The target is a bacterial DUF86 domain-containing protein.

Target sequence: MALKFDALKAGKLLAAFRQAQKRLQDLARLPKEEFLTDPDKIGSAKYHFIVAIEAAIDLSNHIIARNNLRIPEDYADTFRILGEAGIFPPEFVTTLIKMTRFRNRLVHIYWDVDSDTLYNILVNGLKDLDAYLKAMGKFFTGNKEEPYC

Starting minibinder sequence: MSSSDESDQEYFDSLIKEIEENLPKLNDPDEIRKYLKKVGKSIKELKKIDNSDAHYLLGMAKILVSFYEEVLSQ

The structures and binding effects are all predicted rather than measured, and may be mistaken.

## Mutant 1

Is the binder predicted to bind the target better with H55K/Y56F?

No, worse, so the starting design stays as the reference, the best design so far. In its third helix, H55 rests against target K134 and K138, and Y56 against target L14, A15, R18 and L133. The mutant cannot be placed reliably on the target, and neither edit can be blamed alone.

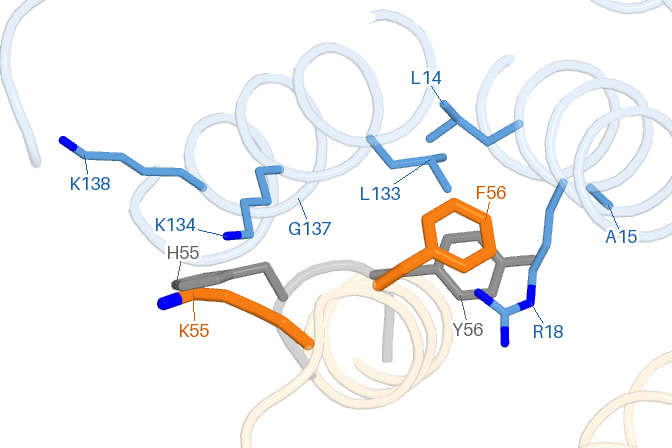
H55K/Y56F, with old side chains in gray, new ones in orange, and target residues including L14, R18 and K134 in blue. Here and below, any dashes link polar atoms that lie close in one sampled model; the text counts only contacts that most of the models share.

## Mutant 2

How does predicted affinity change with S52D?

It falls. Binder S52, in helix 3, hydrogen-bonds to target D130 and touches target L133. The mutant's placement is uncertain, but an aspartate here would plausibly be repelled by D130.

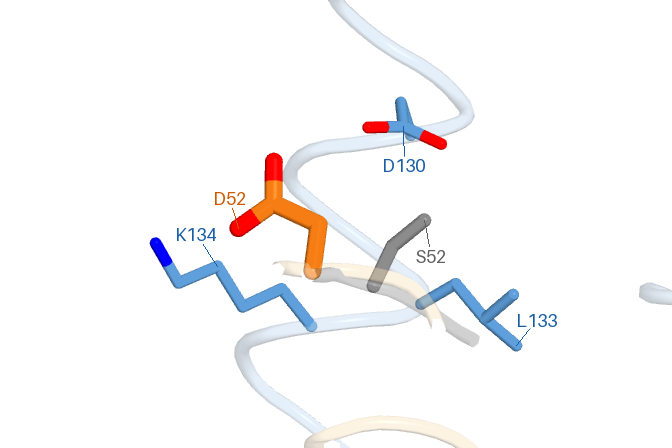
S52D laid onto the earlier pose, beside target D130, L133 and K134.

## Mutant 3

True or false: are the D50T mutant and the reference expected to bind about equally?

False; the mutant is expected to bind worse. Binder D50, in a loop, forms a salt bridge with target K134. No dependable pose emerges with threonine, which lacks the charge that pairing needs.

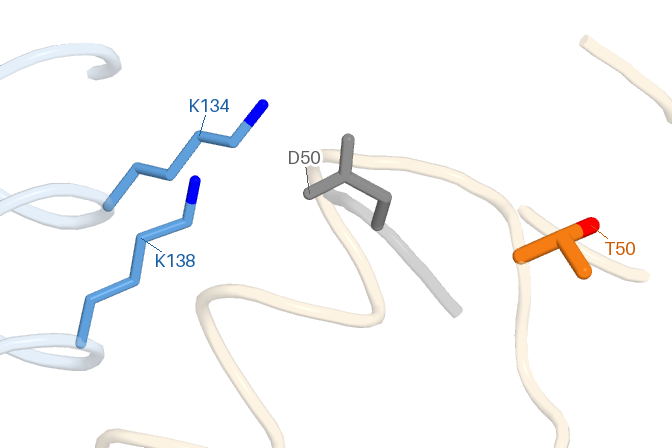
D50T laid onto the earlier pose, near target K134 and K138.

## Mutant 4

Does G59V/K62G leave the target more firmly bound than the reference does?

Yes, far more firmly in the prediction, and this mutant becomes the reference. In binder helix 3, G59 only grazes the target, whereas V59 reaches the hydrophobic target residues L14, L133, M136 and F140. Binder K62 lies against target F140 and T141, while G62 makes little contact.

The pose shifts, bringing binder E20, L23 and I43 against the target and breaking the hydrogen bond from binder S52 to target D130. Covering the hydrophobic patch and removing a long lysine may both help the helix settle, but their contributions are not separated.

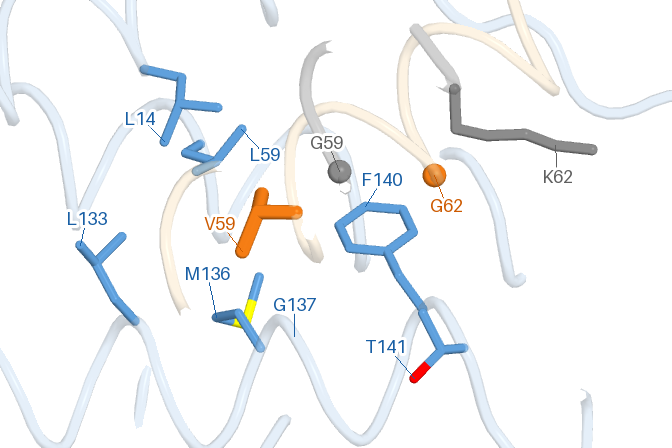
G59V/K62G among target residues including L14, L133, M136 and F140.

## Mutant 5

With K44H, is modelled binding tightened or loosened?

Probably loosened, so K44 stays. Either side chain at this helix 2 position touches target E145, though a mostly neutral histidine should attract the glutamate less than lysine does. Elsewhere, binder I63 loses contact with target G11.

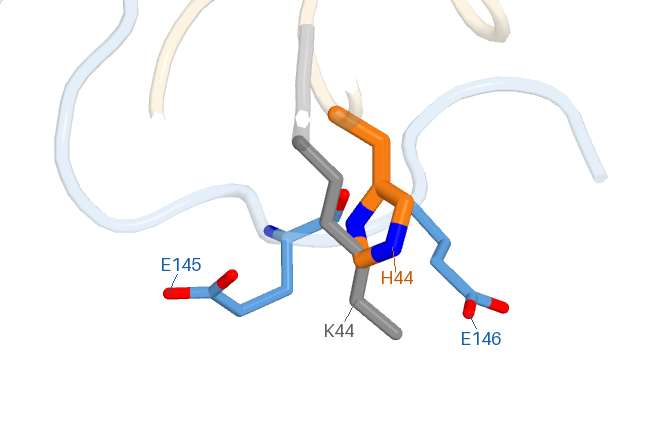
K44H beside target E145 and E146.

## Mutant 6

Is the L26K mutant a weaker or stronger partner for the target?

Stronger, by prediction, and it becomes the reference. Neither residue at this loop position touches the target steadily, so local contacts do not explain the gain. Elsewhere, binder K47 gains a salt bridge to target E145, binder S52 a hydrogen bond to target Q25, and binder I63 contact with target F140. The contacts recently gained by binder E20, L23 and I43 disappear.

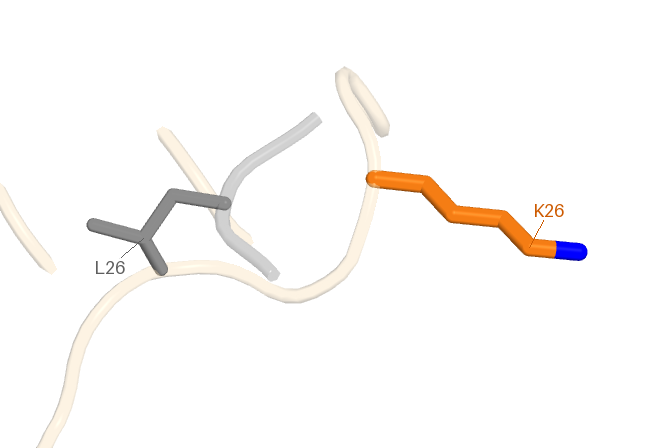
L26K, with the old binder laid onto the new pose and no target residue near enough to draw.

## Mutant 7

Does E70A improve predicted binding?

No, it stays about the same, and the reference is kept. Binder E70, in helix 3, touches target L3 and forms a salt bridge with target R66. Alanine gives up both, while binder I43 picks up target E145. This salt bridge appears dispensable.

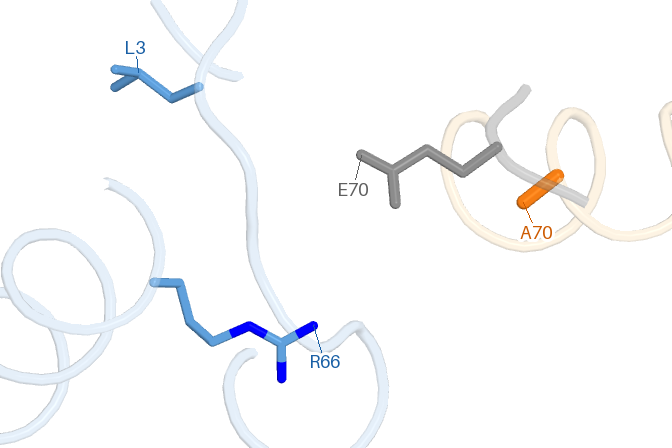
E70A beside target L3 and R66.

## Mutant 8

What happens to predicted affinity with V65W?

It drops. Binder V65, in helix 3, leans on target K144. Tryptophan keeps that contact and extends to target P147 and Y148, and binder K37 also meets Y148. The added contacts do not explain the loss, though the bulky ring may be awkward to accommodate.

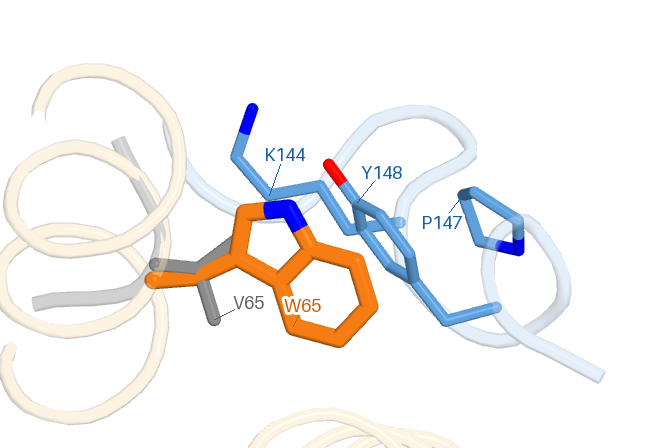
V65W with target K144, P147 and Y148.

## Mutant 9

Is it true that K26L/V65I leaves computed binding about equal to the reference's?

No; computed binding is worse. Binder residue 26 still has no stable target contact, and I65 touches target K144 just as valine does. Undoing the favorable L26K edit may account for the decline, so isoleucine cannot be judged alone.

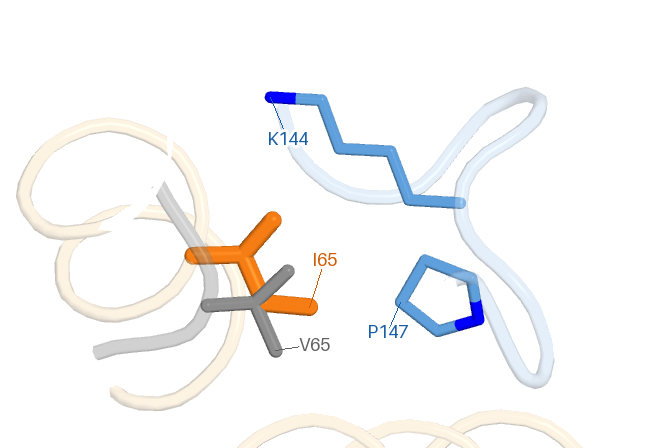
V65I beside target K144 and P147.

## Mutant 10

Would E69F give a firmer hold on the target?

No, the predicted hold is less firm. Binder E69, in helix 3, forms a salt bridge with target K144 and lies against target Y148. Phenylalanine retains only the Y148 contact, suggesting that the charge pairing matters.

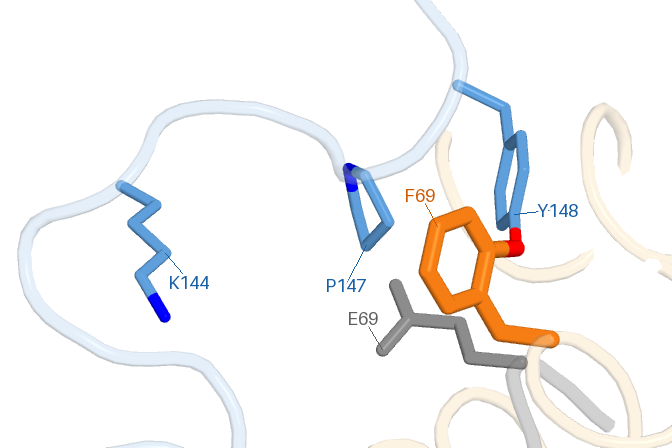
E69F with target K144, P147 and Y148.

## Mutant 11

Does G40Y tighten or loosen predicted binding?

Seemingly neither, so the reference stands. Binder G40, in helix 2, only brushes target K144 and E145. Tyrosine settles against both and target P147, but the salt bridge from binder K47 to target E145 is lost. The gain and loss may cancel.

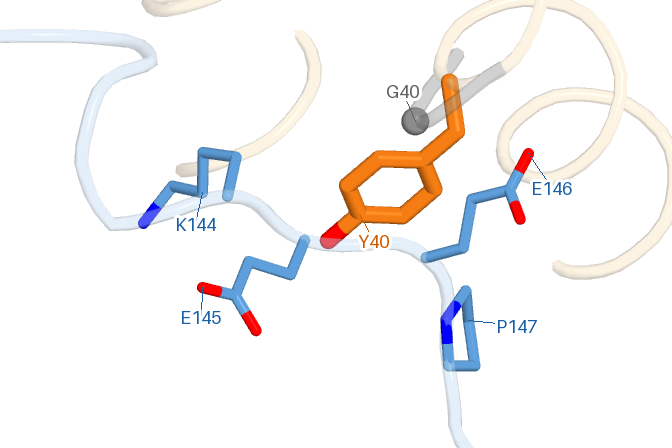
G40Y beside target K144, E145, E146 and P147.

## Mutant 12

Does Y56Q make the binder a weaker or stronger partner?

A far weaker one, according to the prediction. The ring of binder Y56 lies against target L14 and R18. Glutamine instead hydrogen-bonds to target Q25 and D130, with the binder in a different pose. These polar contacts apparently cannot replace the ring's broad packing surface.

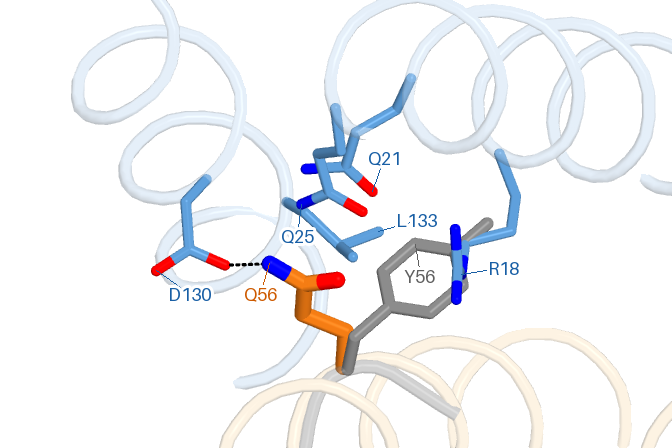
Y56Q, with the old binder laid onto the new pose, near target R18, Q25 and D130.

## Mutant 13

Is binding expected to be better with K47F/D53F?

No, worse. Binder K47, in helix 2, hydrogen-bonds to the backbone of target T141 and pairs with target E145, while binder D53, in helix 3, pairs with target R18. The phenylalanines offer only packing, F47 against target K138 and T141, and F53 against R18. Binder V65 and E69 also lose their hold on target K144. Lost salt bridges are a likely cause, though neither edit is isolated.

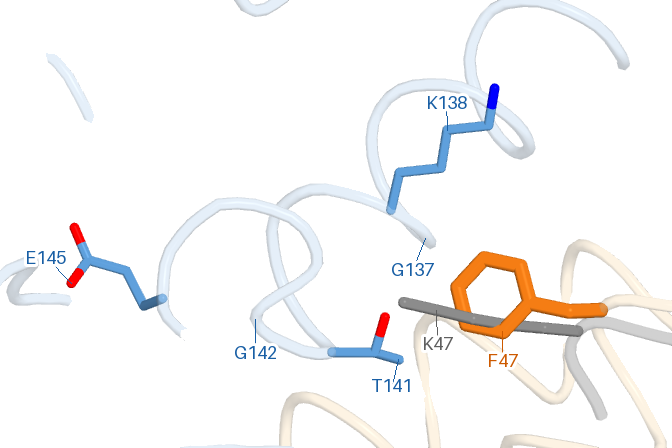
K47F near target K138, T141 and E145.

## Mutant 14

How does predicted affinity respond to V59A?

It rises, and this mutant becomes the reference. Alanine keeps valine's contacts with target L14 and M136 but gives up target L133 and F140. Meanwhile binder I63, a helical turn away, gains target G11 and L14. The smaller side chain may let helix 3 sit more snugly.

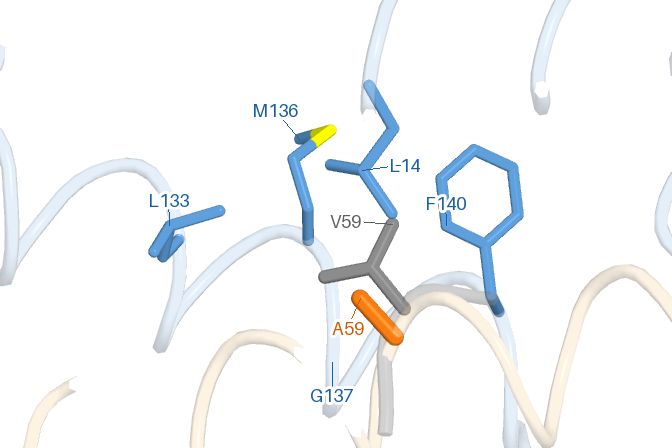
V59A among target L14, L133, M136 and F140.

## Mutant 15

True or false: is the F67Y mutant predicted to bind about as well as the reference?

True, and F67 is retained. Either ring at this helix 3 position touches target A7, so the hydroxyl seems to add little. Binder Y56 gains contact with target L133 without evident benefit.

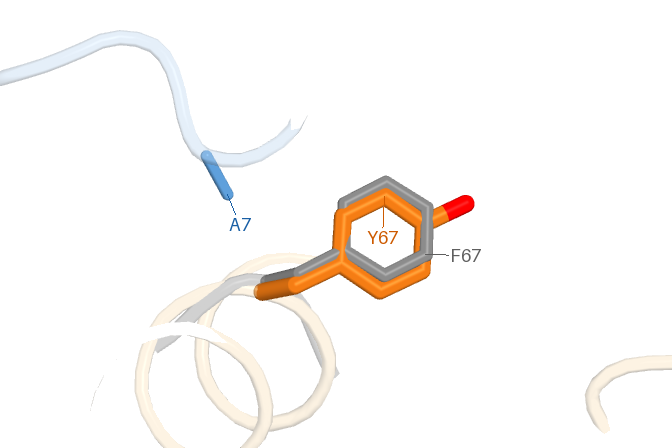
F67Y beside target A7.

## Mutant 16

Might K47I leave the target more firmly bound?

No, less firmly, as modelled. In the current reference, binder K47 only skims target T141, K144 and E145, and isoleucine skims K144 alone. Binder Y56 gains target A15 and L133, but binder E69 loses its salt bridge to target K144. That loss, or removing a positive charge near target E145, may explain the result.

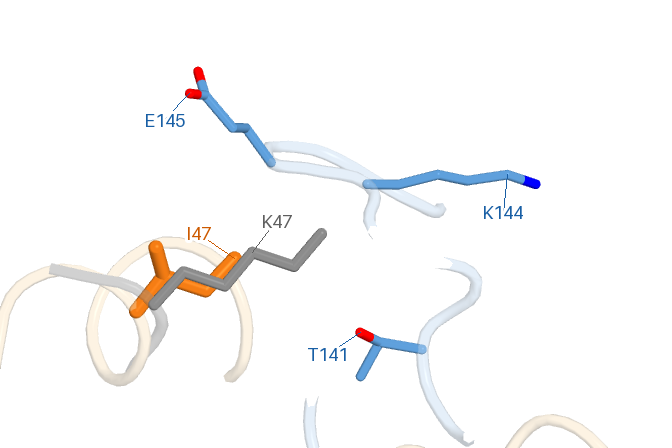
K47I near target T141, K144 and E145.

## What the target wants from a binder

The best design is mutant 14, which carries L26K/G59A/K62G relative to the start and is predicted to bind far better than the starting design.

Final sequence: MSSSDESDQEYFDSLIKEIEENLPKKNDPDEIRKYLKKVGKSIKELKKIDNSDAHYLLAMAGILVSFYEEVLSQ

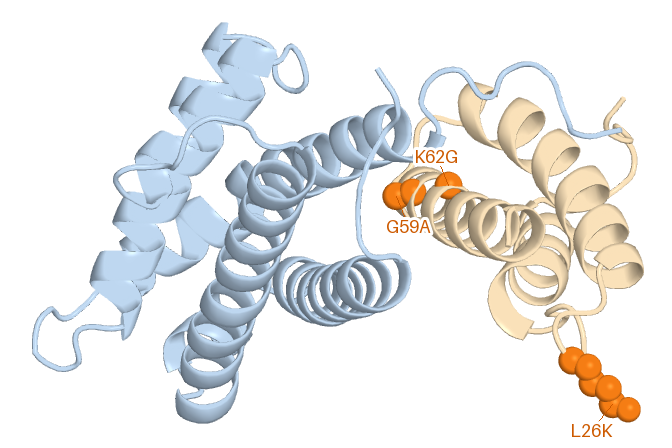
The final complex, with the target pale blue, the binder pale orange, and side chains that differ from the start as orange spheres.

The predictions favor an interface carried by binder helix 3, with Y56, A59, M60 and I63 covering the largely nonpolar target surface around G11, L14, M136 and F140. Binder position 56 favors tyrosine strongly over glutamine, and 59 favors alanine over valine. Glycine at 62 accompanies the large gain but is never tested alone. Lysine at 26 helps without a steady contact.

Around this core, the predictions favor keeping acidic binder residues D50, D53 and E69 opposite target K134, R18 and K144, although D53 is changed only alongside another edit. They also favor serine at binder position 52 and lysine at 47 and probably 44.

They disfavor aspartate at binder position 52, tryptophan at 65, and hydrophobic replacements at 47 or 69, while G40Y, F67Y and E70A make little difference. Overall, a close helical fit with matching charges around it seems to serve predicted binding better than added bulk.